The surface covered by the binder lay on a thiol-disulfide isomerase, or thioredoxin, from Halobacteria, where several loops and adjoining helical turns formed a patch of mixed polar, charged and nonpolar character. The binder was a helical minibinder of 72 residues. All structures and binding outcomes described here were predicted by computation, and none was measured in an experiment.

Target sequence: MSTRSDGKPVRLADADELDDLLAAEPLVLLELYTNGCGKCQAMEPVIGTVARVTDATVAMANPGDDMTLLDRFEVRSTPTFVLLRDGEQVATLADGFVETDRMVTFVESGGESER

Starting binder sequence: QNYSRRARRLMAEARRVKEEVLRRLPGTGKAELVGELLNSLNEAFVSGTESDAKIRRAASDLIALMRELLNQ

Predicted starting complex, target first:
């Protein structure tokens, strides 16, 4: 059976689903978003492209659905992007709207995108 | 659900502090985060679907986050 259906970002309901995903996927780009966040909405096509053109599994979680995510990822604004490798946070990016090339570089460099 | 006096007081405090965040940090990703979190918590409070202890814990945590953001 196909191992990649369409490269779409995965919406996670809570930290348990996130932990399940991290156990299954070696590289995850996680967006912490909120429903009323215009910049988060603007990022939708960007993260869709990242899911298609990189090896990362792209996931989205709303800390309003599970507030334990706030402390876990030290979320202080949205969107916040966290890159996780083998279940460990290796980089964080919270600069508002981020263009596609920059996000792809962030994922591929393991978070060294601004250097 | 009939929530305790303490839960009701924490929710009232959370609403007041949120107004201060929106007043001092308008249009920021911080304000957007706080607004969504309080909306979610208020829905749980109004619907009565969560325990009193969970409401008190969530309200306290949200107040602490908001005060941290205001102190930055």
């Amino acid at each position: 059976m196909s191992t990649r259906s369409d490269g779409k970002p995965v919406r996670l309901a809570d930290a348990d689903e996130l932990d399940d995903l991290l156990a299954a996927e070696p590289l995850v780009l996680l967006e912490l978003y909120t429903n009323g966040c215009g910049k988060c909405q603007a990022m939708e096509p960007v993260i869709g492209t990242v899911a298609r053109v990189t090896d990362a599994t792209v996931a989205m979680a709303n800390p309003g659905d599970d507030m334990t995510l706030l402390d876990r990822f030290e979320v202080r604004s949205t969107p916040t992007f966290v890159l996780l490798r083998d279940g460990e946070q290796v980089a964080t990016l919270a600069d508002g709207f981020v263009e596609t090339d920059r996000m792809v570089t962030f994922v591929e460099s393991g978070g060294e995108s601004e250097r | 659900q009939n929530y305790s006096r303490r839960a009701r007081r924490l929710m009232a405090e959370a609403r007041r502090v949120k107004e201060e965040v929106l007043r001092r940090l308008p249009g920021t990703g911080k304000a957007e985060l706080v607004g969504e979190l309080l909306n979610s918590l208020n829905e749980a409070f109004v619907s009565g679907t969560e325990s009193d202890a969970k409401i008190r814990r969530a309200a306290s945590d949200l107040i602490a986050l908001m005060r941290e953001l205001l102190n930055q």

Each step applied one or two mutations to the best design so far, called the reference, and the variant was compared with it. The starting design, which could not be placed reliably on the target, served as the first reference.

The first step changed Leu65, in the binder's third helix, to His, and computed binding stayed about level. Neither version settled into a credible position on the target, so there were no contacts from which to judge the exchange of an aliphatic side chain for a polar ring. The starting design remained the reference.

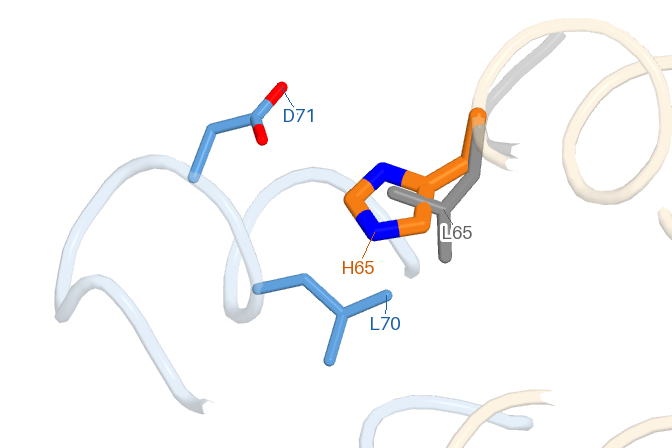
Binder Leu65 to His in the superimposed designs, with the old side chain in gray, the new one in orange, and target Leu70 and Asp71 in blue. These views use one predicted model apiece and draw its polar contacts as dashes; the discussion ignores those that don't recur across predictions.

Mutating Leu65 to Gln together with Glu68 to Lys, both in the third helix, sent computed binding up. The binder now took a defined position, with Gln65 resting against target Leu70 and hydrogen bonding to target Asp71, while Lys68 formed a salt bridge with the same aspartate. Replacing a negative charge with a positive one beside an acidic residue plausibly turned repulsion into attraction, although the step did not separate the two contributions. Both mutations entered the reference.

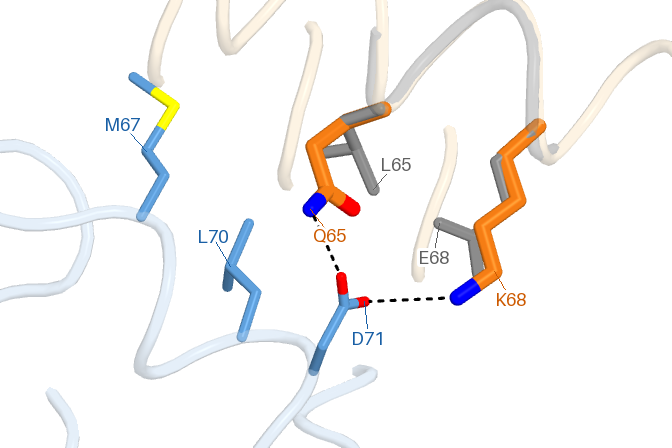
Binder Leu65 to Gln and Glu68 to Lys in the superimposed designs, with target Met67, Leu70 and Asp71.

When Leu33 in the second helix became Asn and Ala58 in the third became Leu, computed binding went down sharply. In the reference, Leu33 lay against target Val75 and Arg76, and Ala58 just grazed target Met67; the variant had no dependable placement and was set aside. Lost nonpolar contact at position 33, added bulk at position 58, or both could have been responsible.

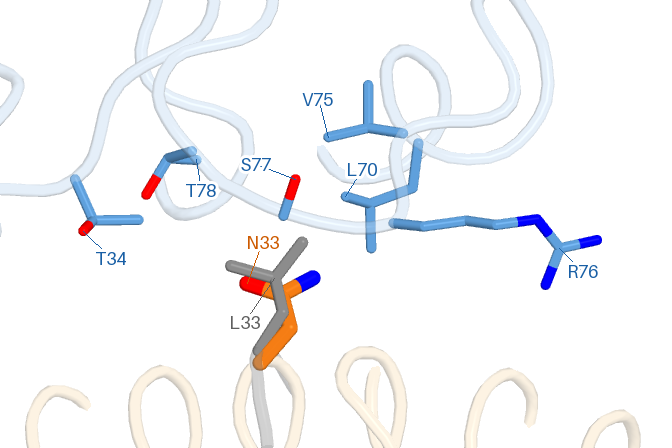
Binder Leu33 to Asn in the superimposed designs, with target residues including Leu70, Val75 and Arg76.

Ala58 to Phe, made alone, also brought computed binding far down. The alanine had made only marginal contact with target Met67, and with the aromatic ring in its place the complex could no longer be modelled with confidence. Although phenylalanine often sits well beside methionine, this position probably lacked room for it. The reference kept Ala58.

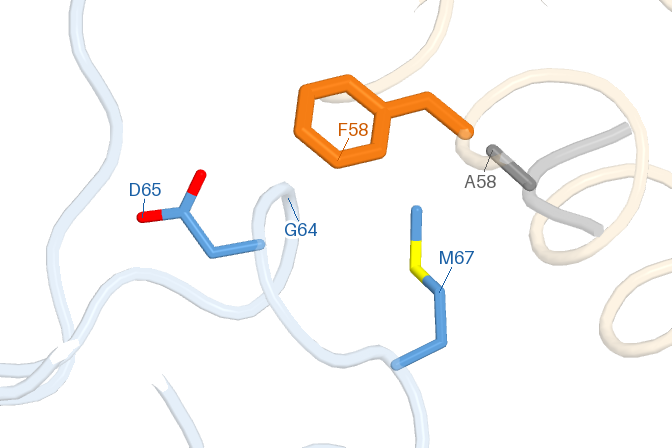
Binder Ala58 to Phe, with target Gly64, Asp65 and Met67.

The next step replaced Gly29, in the second helix, with Tyr, and computed binding fell steeply. Glycine had only brushed target Arg76, yet the tyrosine variant lost its defined position altogether. A residue with little contact may still matter by leaving space, and Gly29, which was retained, may have let the helix approach the target loop closely.

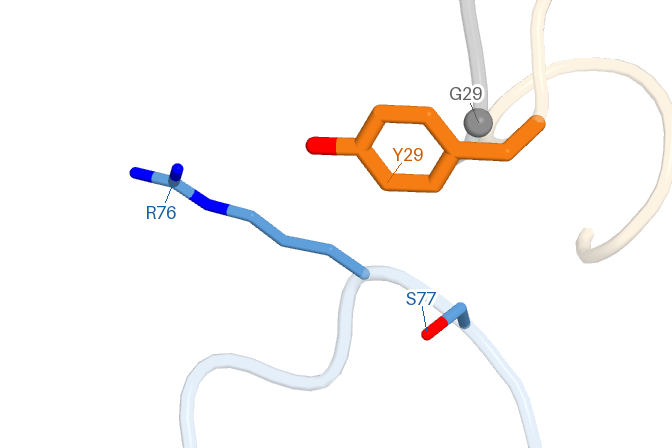
Binder Gly29 to Tyr, with target Arg76 and Ser77.

Changing Gln65 to Tyr left computed binding essentially unchanged. Tyrosine preserved the contact with target Leu70 but exchanged the hydrogen bond to Asp71 for one to the backbone of Val75. Elsewhere, binder Glu36 and Leu37 came to rest against target Gly36 and Pro63, respectively, while binder Asp61 lost its packing against target Met67. These gains and losses appeared to cancel, and Gln65 stayed in the reference.

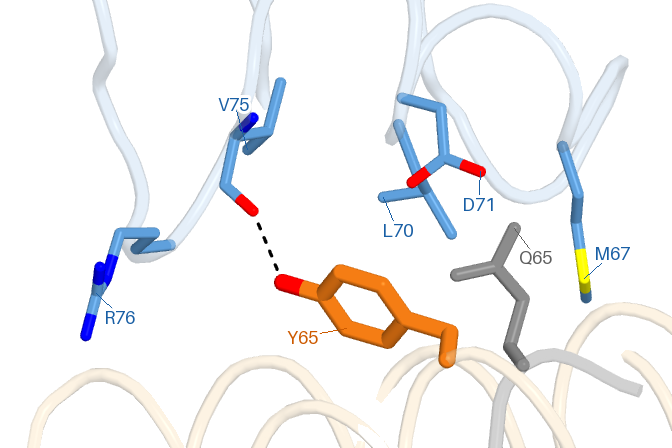
Binder Gln65 to Tyr, with target Met67, Leu70, Asp71, Val75 and Arg76.

Combining Leu33 to Tyr with Gln65 to Tyr drove computed binding far down. No reliable arrangement remained to compare with the earlier contacts of Leu33 at target Val75 and Arg76, or of Gln65 at target Leu70 and Asp71. Because Tyr65 alone had been tolerated, the loss pointed to position 33, where a long, rigid ring probably did not fit the space that leucine occupied. Neither mutation was kept.

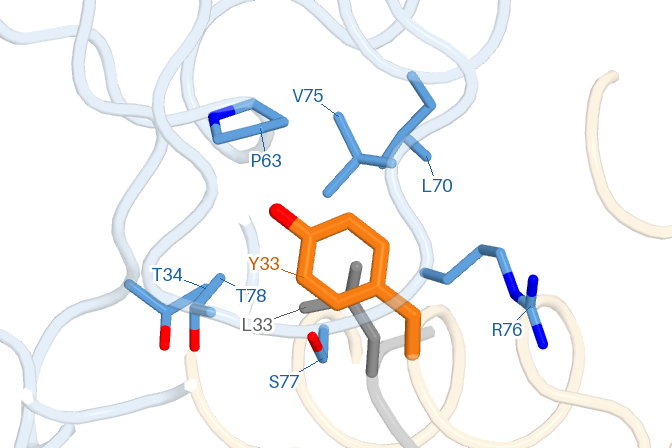
Binder Leu33 to Tyr, with target residues including Thr34, Leu70, Val75 and Arg76.

Lys30 to Ala and Leu37 to Ala, both in the second helix, together produced a large drop in computed binding. Lys30 had lain along target Arg76, their backbones joined by a hydrogen bond, and Leu37 had lightly met target Thr34, Asn62, Gly64 and Leu70. The shortened variant could not be positioned with any certainty and was discarded. It presumably offered too little side-chain surface, but the share of each truncation was unresolved.

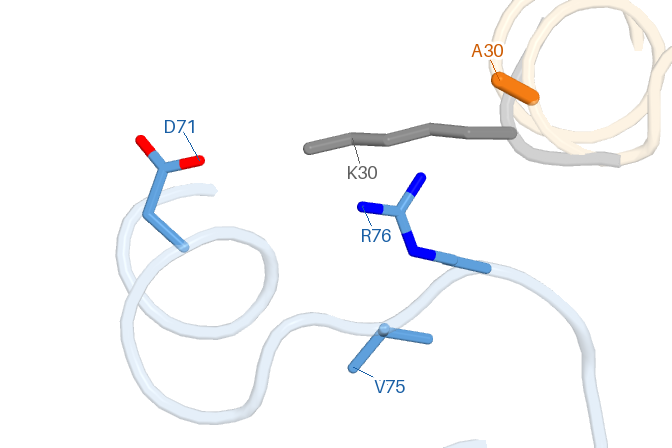
Binder Lys30 to Ala in the superimposed designs, with target Asp71, Val75 and Arg76.

With Lys30 to Thr as the sole mutation, computed binding again went down heavily. The backbone hydrogen bond to target Arg76 did not in principle require lysine, but the threonine variant had no trustworthy placement. Lysine's long aliphatic stem may have been needed against the arginine, and the branched threonine is also less favorable in a helix. Lys30 was retained.

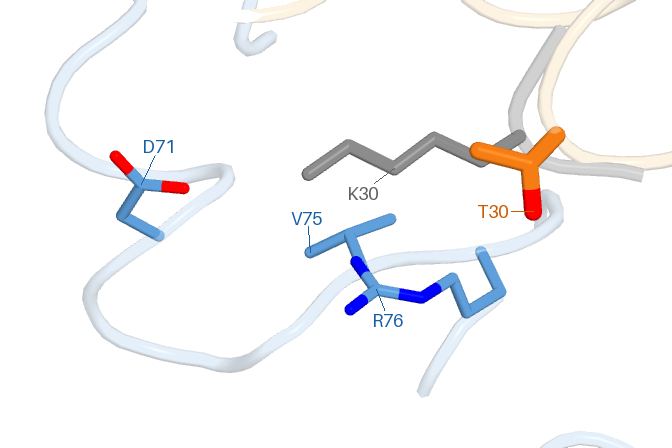
Binder Lys30 to Thr, with target Asp71, Val75 and Arg76.

A step pairing Leu37 to Met with Leu62 to Ala, in the second and third helices, lowered computed binding. Leu62 had been seated against target Met67, whereas Leu37 had made only glancing contacts, and the position of the variant was uncertain. Removing nonpolar cover from Met67 was a reasonable explanation, though an effect of the new methionine could not be excluded. Both leucines stayed.

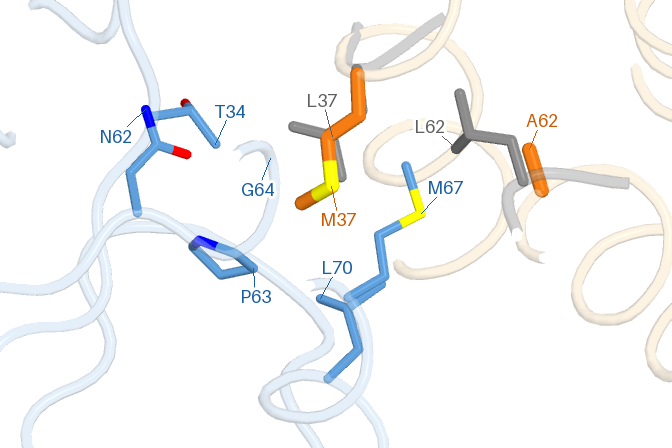
Binder Leu37 to Met and Leu62 to Ala, with target residues including Thr34, Met67 and Leu70.

Glu36 to Asn and Ser40 to Gln, a turn apart on the second helix, raised computed binding. Where glutamate had scarcely reached target Thr34, Asn36 sat against it and formed a hydrogen bond. Ser40 had lacked a steady partner, but the longer Gln40 contacted target Asn35 and hydrogen bonded to its backbone and to target Asn62. Binder Leu37 also closed onto Thr34, although binder Lys30 came near the like charge of target Arg76. Neutral amides, which both donate and accept hydrogen bonds, seemed to suit these polar loops, and the pair was carried forward.

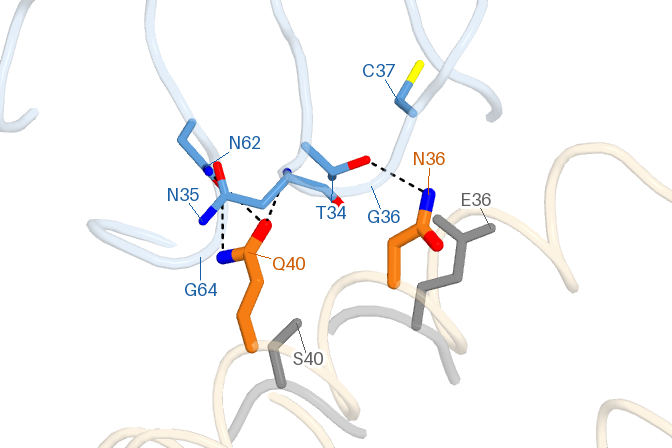
Binder Glu36 to Asn and Ser40 to Gln, with target residues including Thr34, Asn35 and Asn62.

On mutation of Asp61, in the third helix, to Ile, computed binding went up by a large margin. Both side chains lay against target Met67, so the likely gain came from giving that nonpolar residue a hydrocarbon neighbor in place of a carboxylate, which is costly to shield from water. The second helix adjusted as well. Binder Leu37 settled against target Leu70, and binder Gln40 moved its packing from target Asn35 to Gly64 while hydrogen bonding to the side chain of Asn35 instead of its backbone. The close approach of the charges on binder Lys30 and target Arg76 disappeared. This variant became the reference.

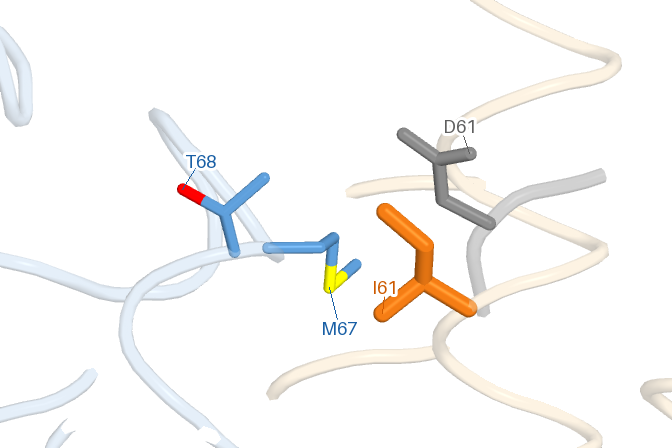
Binder Asp61 to Ile, with target Met67 and Thr68.

Gln65 to His took computed binding up further. Histidine maintained the contact with target Leu70 and the hydrogen bond to Asp71, and added a hydrogen bond to the backbone of Val75. Its ring nitrogens apparently let it engage together the partners that glutamine and tyrosine had reached separately. The same residue had made no evident difference in the starting design, which suggested that its value depended on the surrounding interface. His65 was adopted.

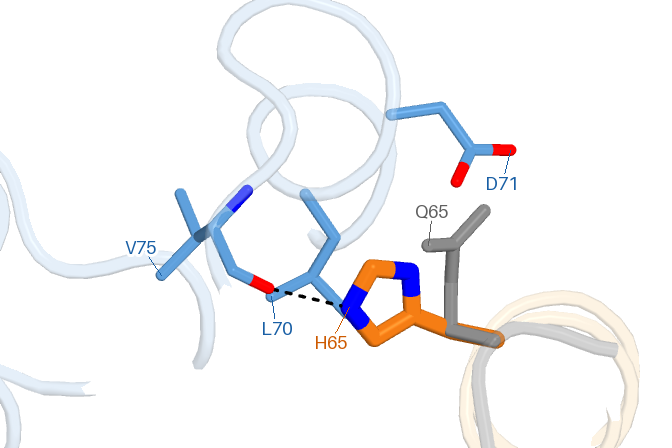
Binder Gln65 to His, with target Leu70, Asp71 and Val75.

Replacing Leu41 in the second helix with Met had no appreciable effect on computed binding. Either side chain only skimmed target Met67, and a new contact between binder Ile61 and target Thr68 brought no clear benefit. The position seemed peripheral enough to tolerate a conservative exchange, and the reference kept leucine.

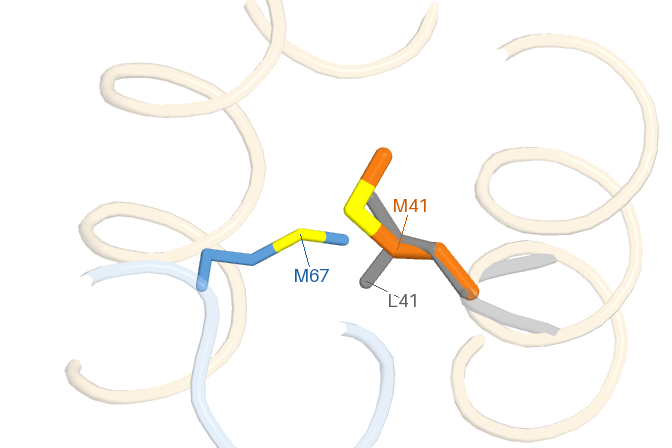
Binder Leu41 to Met, with target Met67.

After Leu62 to Met and His65 to Asn were introduced together in the third helix, computed binding dropped sharply. Met62 still met target Met67, and Asn65 still contacted target Leu70 and hydrogen bonded to Asp71. However, the bond to the target's Val75 backbone was gone, as was the packing of binder Leu69 against target Arg76. A looser hold on that loop may have contributed, but glutamine had also lacked the Val75 bond, so the contacts did not fully explain the size of the loss. Neither mutation could be blamed alone, and both were rejected.

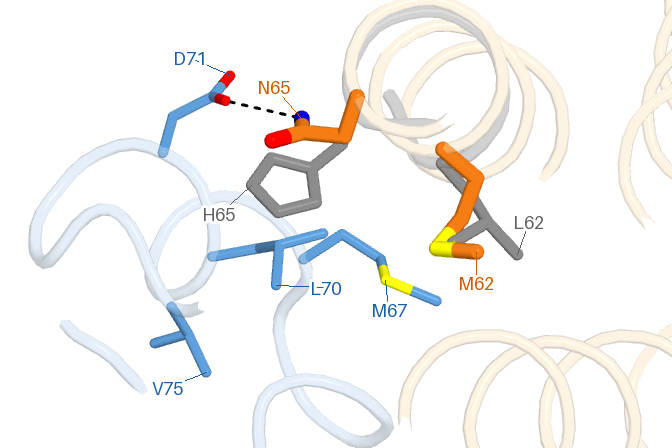
Binder Leu62 to Met and His65 to Asn, with target Met67, Leu70, Asp71 and Val75.

Leu37 to Thr in the second helix, with Leu69 to Tyr in the third, moved computed binding down. Leu37 had by then spanned target Thr34, Pro63, Met67 and Leu70, of which the smaller threonine retained only Met67. Tyr69 stayed against target Arg76, as leucine had, and added a hydrogen bond to the Val75 backbone. Binder Leu33 and Leu41 gained packing against target Leu70 and Met67, respectively, while binder Gln72 lost its hydrogen bond to Arg76. Reduced nonpolar coverage at position 37 may have outweighed the gains, though tyrosine could also have carried a cost. The reference was unchanged.

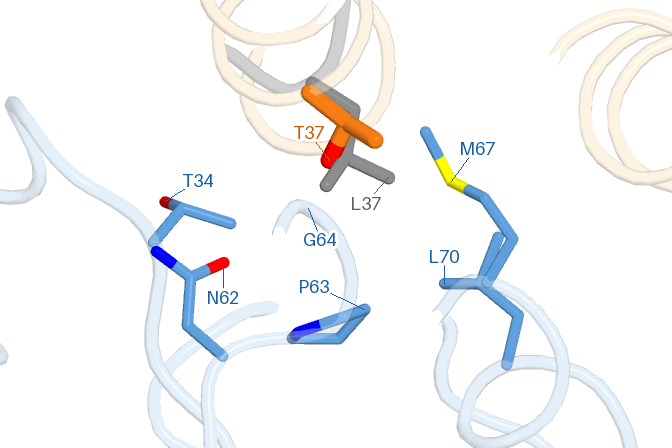
Binder Leu37 to Thr, with target residues including Thr34, Pro63, Met67 and Leu70.

The best design overall carried Glu36 to Asn, Ser40 to Gln, Asp61 to Ile, Leu65 to His and Glu68 to Lys. Its computed binding was far above that of the start, and its interface was predicted with confidence.

Final binder sequence: QNYSRRARRLMAEARRVKEEVLRRLPGTGKAELVGNLLNQLNEAFVSGTESDAKIRRAASILIAHMRKLLNQ

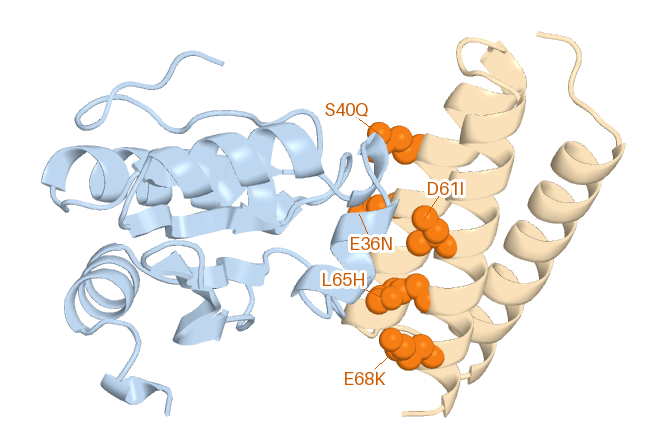
The whole final complex, with the target in pale blue, the binder in pale orange, and the side chains that differ from the start as orange spheres.

Taken together, the predictions favored a binder that presented a nonpolar center with polar edges on its second and third helices. At the center, Leu37, Ile61 and Leu62 covered target Met67, with Leu37 also reaching Pro63 and Leu70, and Leu33 lay against target Val75 and Arg76. At one edge, the amides of Asn36 and Gln40 supplied hydrogen bonds around target Thr34, Asn35, Asn62, Gly64 and Asp65. At the other, His65 linked target Asp71 to the Val75 backbone, Lys68 offered that aspartate a positive charge, and Lys30, Leu69 and Gln72 gathered around target Arg76.

The predictions disfavored aromatic bulk at binder positions 29, 33 and 58, a carboxylate at position 61, and threonine in place of Lys30. Less certainly, because the evidence came from paired mutations, they also argued against shortening Leu37, Leu62 or His65 and against making position 33 polar. What they favored was aliphatic side chains of fitting size over the target's nonpolar patch, small residues where space appeared tight, and polar groups able to reach both the side chains and the backbone of the surrounding loops.